# Mutating a minibinder against an ACB domain-containing protein

The binder covers a surface of the target, an ACB domain-containing protein, where several helices meet a loop. The helices present leucines, tyrosines and tryptophans among charged residues, and the loop carries exposed phenylalanines.

Target sequence: MSQEFNKAAEDVKNLNTTPSDNDLLELYSLYKQATVGDCNTDKPGFLDFKGKAKWEAWNNRKGMSQSDAEAAYVAKAHALVAAVGLKA

The starting minibinder, 68 residues long: MSLEERKREIAEELLEILKKEAGGSLEKSMYVLFMFDILVGPKLPPGISIFDVEEIAVSEYQKWLKSQ

The predicted pose of the binder on its target:
């Protein structure tokens, strides 16, 4: 993983506000695609506590290269930092 | 210990984190699940899916919420 990716992941933990559910799903799916690659687990049977949404977000990234996922994660993290800032 | 027993142990750990950190907040529950996957998922024994663990824990968490 690149230095930019590692810094972005650290910044996400220190955002002034918790990201929205959609932003969290985007960050999560890109993080998993970057670090693991294509989704390698079966679709969960549980559908109503966001477990399906989490799995689907990662699975929908199938085919995205790990380097492209890294770049997209960094871009998303930078956008959130610009929008809400980092904790002091 | 069997994979099923280990899966249930891990699910119990996640359940306790959900009760402690989320305490009924849906937003905090989502964050807990994402961070647990990122931090614990890579360390799971082969044959245990993080999503299976979460399915068990979330089912018990929902029962706990209804009992509050």

The binder meets this surface with its second and third helices. All structures and outcomes here are computed predictions, and none has been checked by experiment. Each design is made from the best one so far, called the baseline, and is compared with it.

1. Asp37Tyr is predicted to be unfavorable for binding the target. In the baseline, Asp37 on the binder's second helix rests against target Tyr28 and Lys54, hydrogen-bonds to that tyrosine, and forms salt bridges with target Lys32 and Lys54. The mutant cannot be placed reliably on the target. A likely reason is that tyrosine removes the negative charge between the lysines and needs much more room. The starting design remains the baseline.

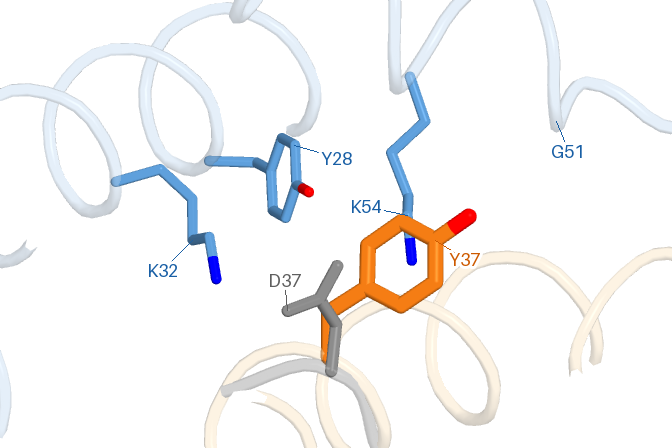
Asp37Tyr overlaid on the baseline pose, with the old side chain in gray, the new one in orange, and target Tyr28, Lys32 and Lys54 in blue. In every panel, a dashed line is a polar contact in that particular model; the text counts only contacts that most of the models share.

2. Our model estimates that Glu55Leu diminishes binding. Glu55, on the binder's third helix, lies against Phe46 in the target's loop. Leucine might seem a natural partner for an aromatic ring, but the mutant has no well-defined binding position, and the contacts do not explain the loss. The glutamate stays.

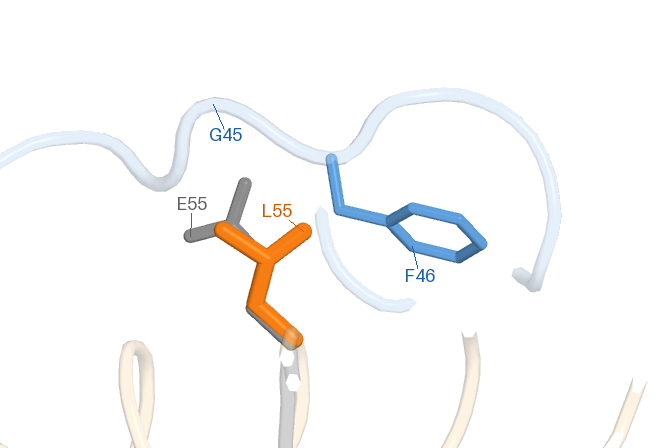
Glu55Leu overlaid on the baseline pose, beside target Gly45 and Phe46.

3. Met30Leu with Gln62Lys is expected to render the binder less potent at binding the target. Met30 on the binder's second helix touches target Asp21 and Lys50, while Gln62 on its third helix hydrogen-bonds to target Asp48. The mutant's placement is too uncertain to show what the new side chains do. Because they change together, neither can be blamed individually, and the pair is set aside.

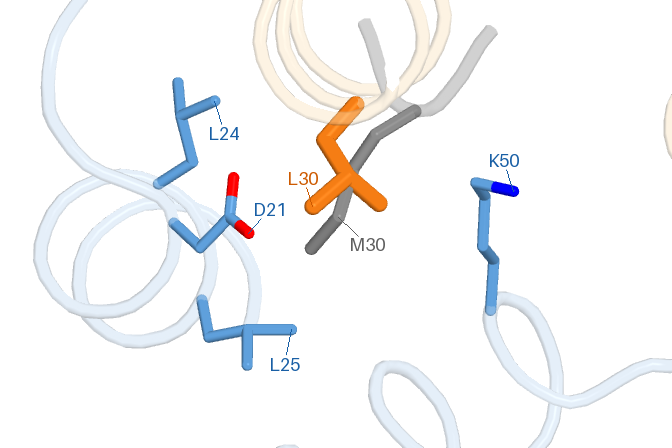
Met30Leu with target Asp21, Leu24, Leu25 and Lys50.

4. Applied to this binder, Phe34Trp with Gln62Tyr is predicted to be detrimental to binding. Phe34 on the binder's second helix sits among target Leu24, Leu25, Tyr28 and Lys54, and binder Gln62 supplies the hydrogen bond to target Asp48. No dependable complex emerges for the mutant. Tryptophan may be too large for its site, or tyrosine may fail to replace the glutamine's bond. The baseline is unchanged.

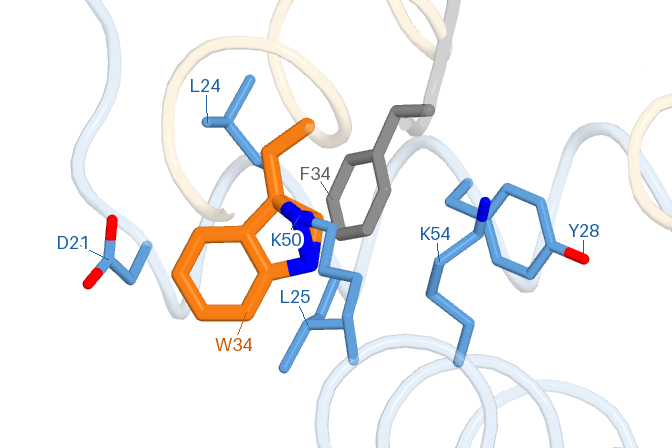
Phe34Trp among target Leu24, Leu25, Tyr28 and Lys54.

5. For Met30Lys with Phe51Asp, the predicted effect on binding is unfavorable. Phe51, on the binder's third helix, nestles against target Thr41, Pro44, Lys54, Trp55 and Trp58, while binder Met30 lies by target Asp21 and Lys50. Both mutations put a charge where a nonpolar side chain meets the target, which could be costly because charged groups resist leaving water. The mutant has no reliable placement, and neither change is kept.

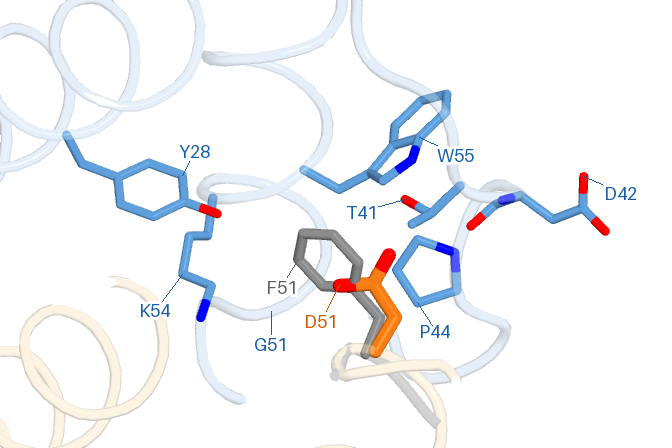
Phe51Asp overlaid on the baseline pose, near target Thr41, Pro44, Lys54 and Trp55.

6. The model estimates that Asp37Thr weakens binding. Threonine is small and polar, but it is neutral and cannot reproduce the aspartate's salt bridges to target Lys32 and Lys54. How this mutant sits on the target is unresolved. Since both a compact and a bulky neutral residue lose here, the missing charge is the simplest shared explanation. The binder keeps Asp37.

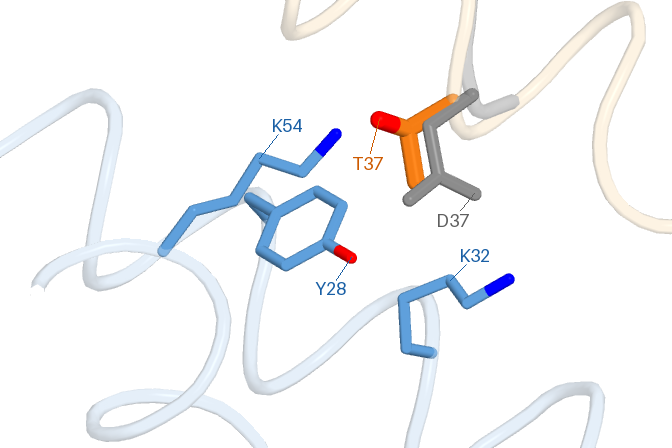
Asp37Thr overlaid on the baseline pose, with target Tyr28, Lys32 and Lys54.

7. Phe51His renders the binder less potent at binding the target, by prediction. Histidine retains a flat ring, but it is smaller and more polar than the phenylalanine that lies against target Pro44, Trp55 and Trp58. The model settles on no clear arrangement for the mutant. This suggests that ring shape alone is insufficient for such a hydrophobic site, and the phenylalanine stays.

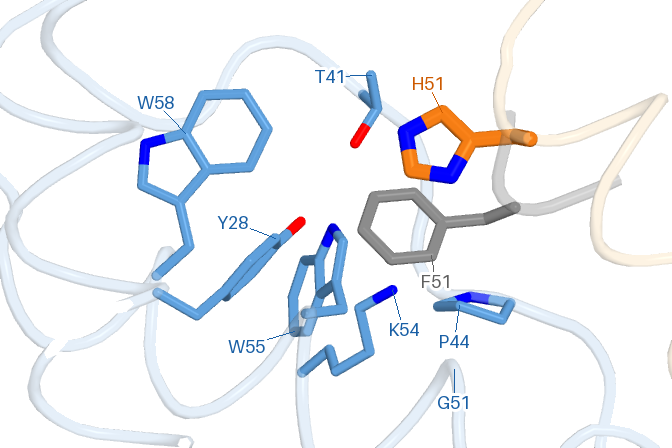
Phe51His with target Thr41, Pro44, Trp55 and Trp58.

8. In this binder, Phe51Gly is predicted to be detrimental to binding. Glycine removes the whole side chain that reaches the target's proline and tryptophans, and the mutant cannot be positioned with confidence. The site is probably left unfilled, and the flexibility of glycine may also loosen the binder's third helix. The starting design is still the baseline.

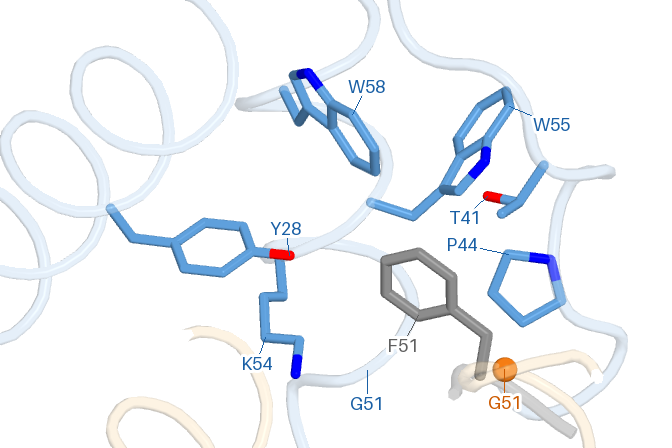
Phe51Gly overlaid on the baseline pose, facing target Pro44, Trp55 and Trp58.

9. Glu27Asn comes out as strongly favorable for predicted binding. Glu27, on the binder's second helix, makes no lasting contact with the target, whereas asparagine hydrogen-bonds to target Asp21 and to the backbone of target Pro19. The gain plausibly comes from replacing a negative charge near an aspartate with an amide that can donate hydrogen bonds. Elsewhere, binder Leu33 loses its backbone hydrogen bond to target Lys54, and binder Asp37 stops leaning on that lysine while keeping the salt bridge. This design becomes the baseline.

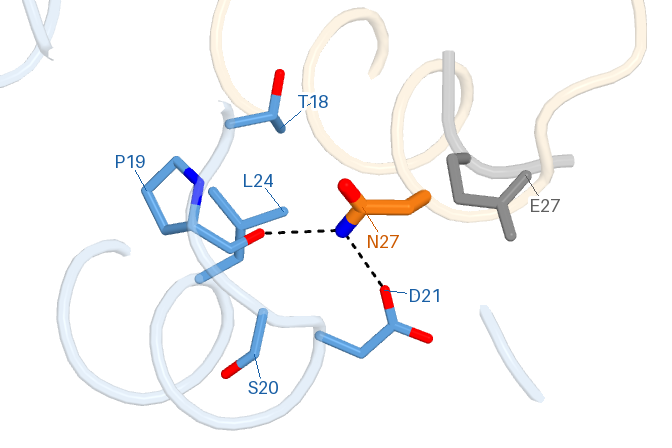
Glu27Asn beside target Thr18, Pro19, Ser20 and Asp21.

10. Our model estimates that Asn27Gln diminishes binding. Glutamine carries the same amide on a side chain one carbon longer. It still bonds to the backbone of target Pro19, and it now touches target Thr18 and bonds to its backbone, but the hydrogen bond to target Asp21 is gone. The shorter reach of asparagine appears to position the amide better, so the binder keeps Asn27.

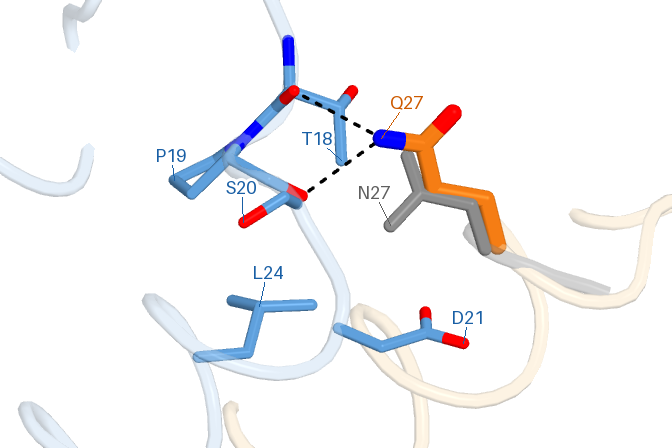
Asn27Gln beside target Thr18, Pro19 and Asp21.

11. Glu54Gln with Val58Tyr is computed to make the binder less potent at binding the target. Both positions are on the binder's third helix. The salt bridge from binder Glu54 to target Lys54 becomes a hydrogen bond from a neutral amide. Binder Val58 touches target Asp48 in the current baseline, while the larger tyrosine meets target Leu47. Losing the charge pair is a plausible cost, although the mutations are not tested separately. Neither is carried forward.

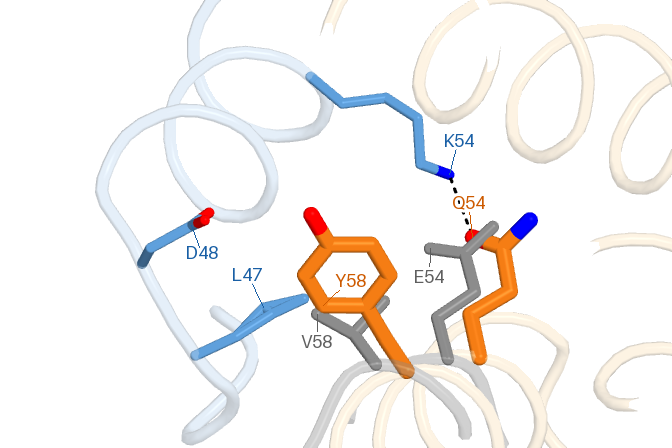
Val58Tyr and Glu54Gln with target Leu47, Asp48 and Lys54.

12. Applied alone to the baseline, Phe51Asp is predicted to be highly detrimental to binding. The ring that contacts target Thr41, Pro44, Lys54, Trp55 and Trp58 gives way to a short carboxylate, and the model no longer finds a trustworthy complex. Even with a lysine nearby, this site seems to need nonpolar bulk, in agreement with the histidine and glycine results. The mutation is dropped.

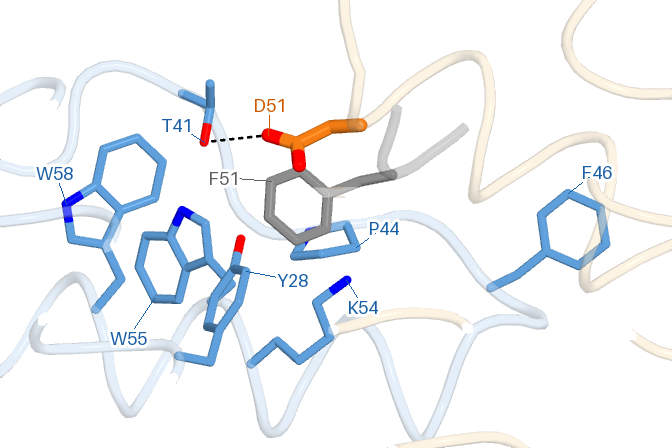
Phe51Asp with target Thr41, Pro44, Lys54, Trp55 and Trp58.

13. For Phe34Lys, the binding prediction is strongly unfavorable. The phenylalanine lies on a largely nonpolar patch formed by target Leu24, Leu25 and Tyr28, next to target Lys54. A lysine here would presumably have to bury a positive charge close to another one, although the mutant's position is too uncertain to confirm this. The baseline stands.

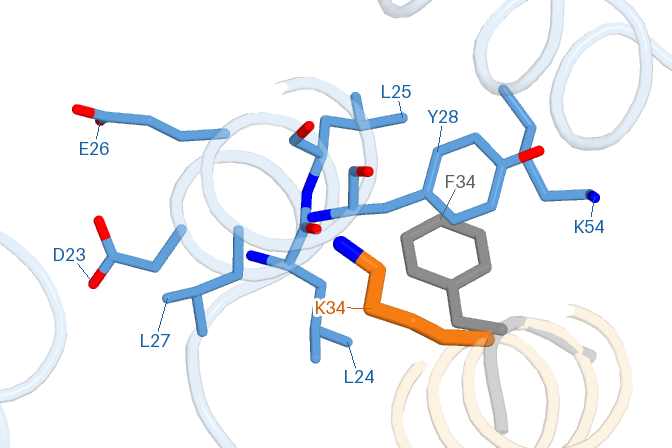
Phe34Lys overlaid on the baseline pose, among target Leu24, Leu25, Tyr28 and Lys54.

14. Our model estimates that Phe34Ile boosts binding. Isoleucine keeps the contacts with target Leu24, Tyr28 and Lys54 and gives up the one with target Leu25. Meanwhile, binder Met30 and Asp37 both settle against target Lys54. A smaller side chain that is still hydrophobic may let the second helix seat more closely. Ile34 joins Asn27 in the binder's new baseline.

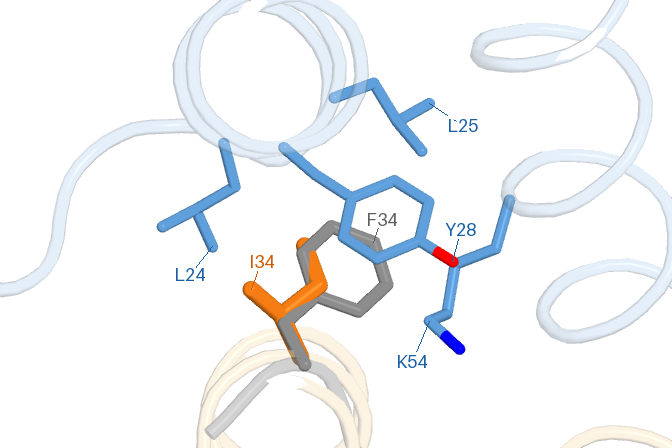
Phe34Ile among target Leu24, Leu25, Tyr28 and Lys54.

15. Ile38Met with Phe51Asp is expected to render the binder far less potent at binding the target. On the binder's second helix, Ile38 touches target Tyr31; methionine keeps that contact, adds a backbone hydrogen bond to it and reaches target Tyr28. Binder Asp51, however, touches only target Thr41, leaving the proline and tryptophans behind. Binder Leu26, Leu33 and Asp37 gain close contact with target Phe49, Lys54 and Lys32, respectively, while binder Met30 and Asp37 stop pressing against target Lys54. Given its effect alone, Phe51Asp probably drives the loss. Both mutations are discarded.

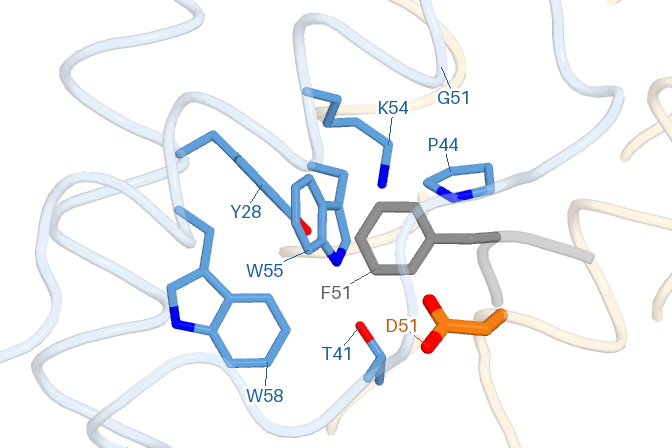
Phe51Asp near target Thr41, Pro44, Trp55 and Trp58.

16. In this binder, Asp37Trp is predicted to be severely detrimental to binding. The aspartate hydrogen-bonds to target Tyr28 and pairs with target Lys32 and Lys54, and with tryptophan in its place no credible binding arrangement appears. Like tyrosine and threonine, tryptophan lacks the charge that this site seems to need, and its size may add crowding. The aspartate is retained.

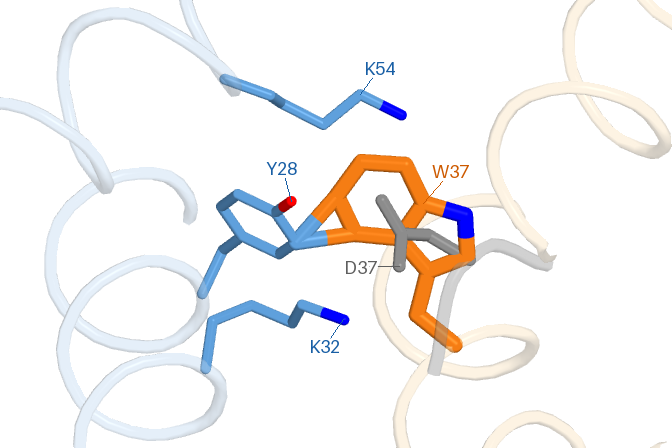
Asp37Trp with target Tyr28, Lys32 and Lys54.

17. Met30Leu with Leu39Asp is strongly favorable for modelled binding. Binder Leu30 touches the same target residues as the baseline's methionine: Asp21, Leu24, Leu25, Lys50 and Lys54. Farther along the binder's second helix, Leu39 has no consistent partner, but aspartate forms a salt bridge with target Lys13. Binder Leu33 also comes to rest on target Lys54. The new charge pair is an attractive explanation, but neither mutation is tested alone, so the credit belongs to the combination. Both enter the baseline.

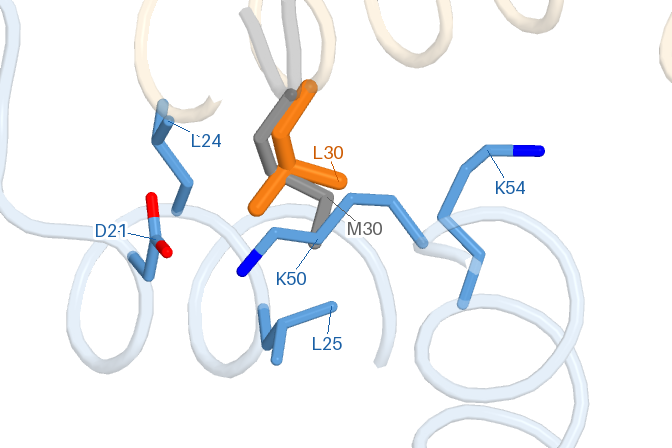
Met30Leu with target Asp21, Leu24, Leu25, Lys50 and Lys54.

18. The model estimates that Ile38Met with Glu55His reduces binding. Each new side chain keeps its predecessor's partner, the methionine against target Tyr31 and the histidine against target Phe46. Binder Leu33 loses its contact with target Lys54, but otherwise the contacts offer little to explain the result or to assign it to either mutation. The baseline is unchanged.

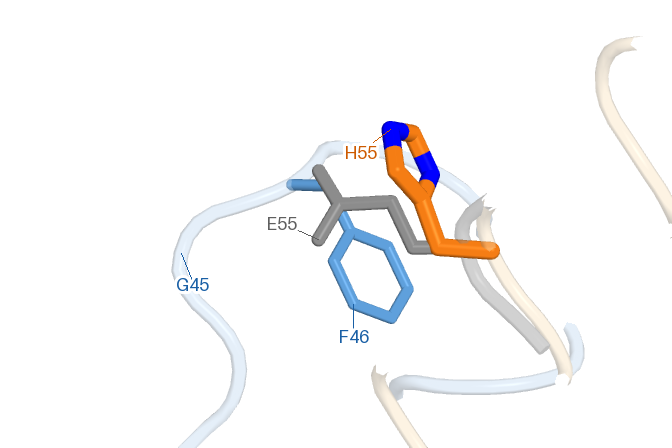
Glu55His beside target Gly45 and Phe46.

19. Leu33Met is predicted to leave the binder about as potent at binding the target as before. At this position on the second helix, leucine and methionine both lie against target Lys54. They are nonpolar and similar in size, so they probably cover the hydrocarbon part of the lysine about equally well. With no clear gain, the leucine stays.

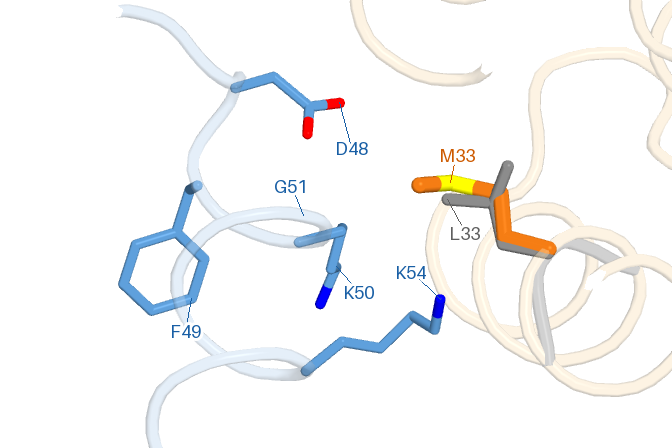
Leu33Met near target Phe49, Lys50 and Lys54.

The best design overall is design 17, which carries Glu27Asn, Met30Leu, Phe34Ile and Leu39Asp. It is predicted to bind far better than the starting design, and its interface is modelled with confidence.

Final sequence: MSLEERKREIAEELLEILKKEAGGSLNKSLYVLIMFDIDVGPKLPPGISIFDVEEIAVSEYQKWLKSQ

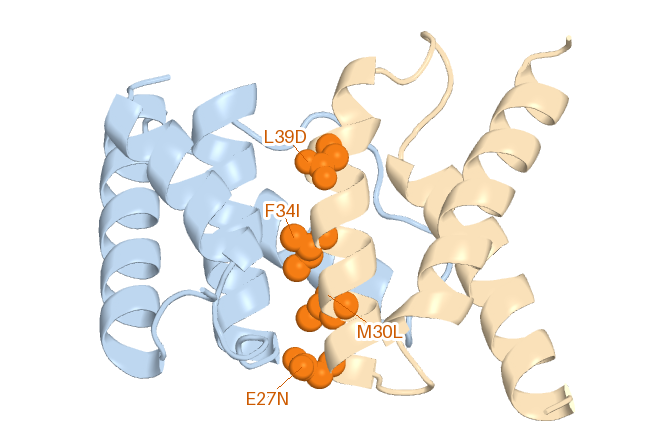
The whole final complex, with the target in pale blue, the binder in pale orange, and the side chains that differ from the start as orange spheres.

The predictions favor a binder that meets the target's lysines with acidic side chains. Binder Asp37 pairs with target Lys32 and Lys54 and hydrogen-bonds to target Tyr28, and every neutral replacement tried there fares worse. Binder Glu54 also pairs with target Lys54, and binder Asp39 with target Lys13, although the support for these comes from paired mutations. At binder position 27, the preference is for a short neutral amide: asparagine, which reaches target Asp21 and the backbone of target Pro19, outperforms both glutamate and glutamine.

The predictions also favor hydrophobic side chains sized to their sites. Binder position 51 does best with phenylalanine against target Pro44, Trp55 and Trp58, whereas binder position 34 prefers the smaller isoleucine against target Leu24 and Tyr28. The binder's Leu30, Tyr31, Ile38 and Val58 extend the contact surface, and its position 33 accepts leucine or methionine. The changes to avoid in the binder are removing the charge at 37, putting a small or polar residue at 51, placing lysine at 34, and exchanging the glutamate at 55 for leucine.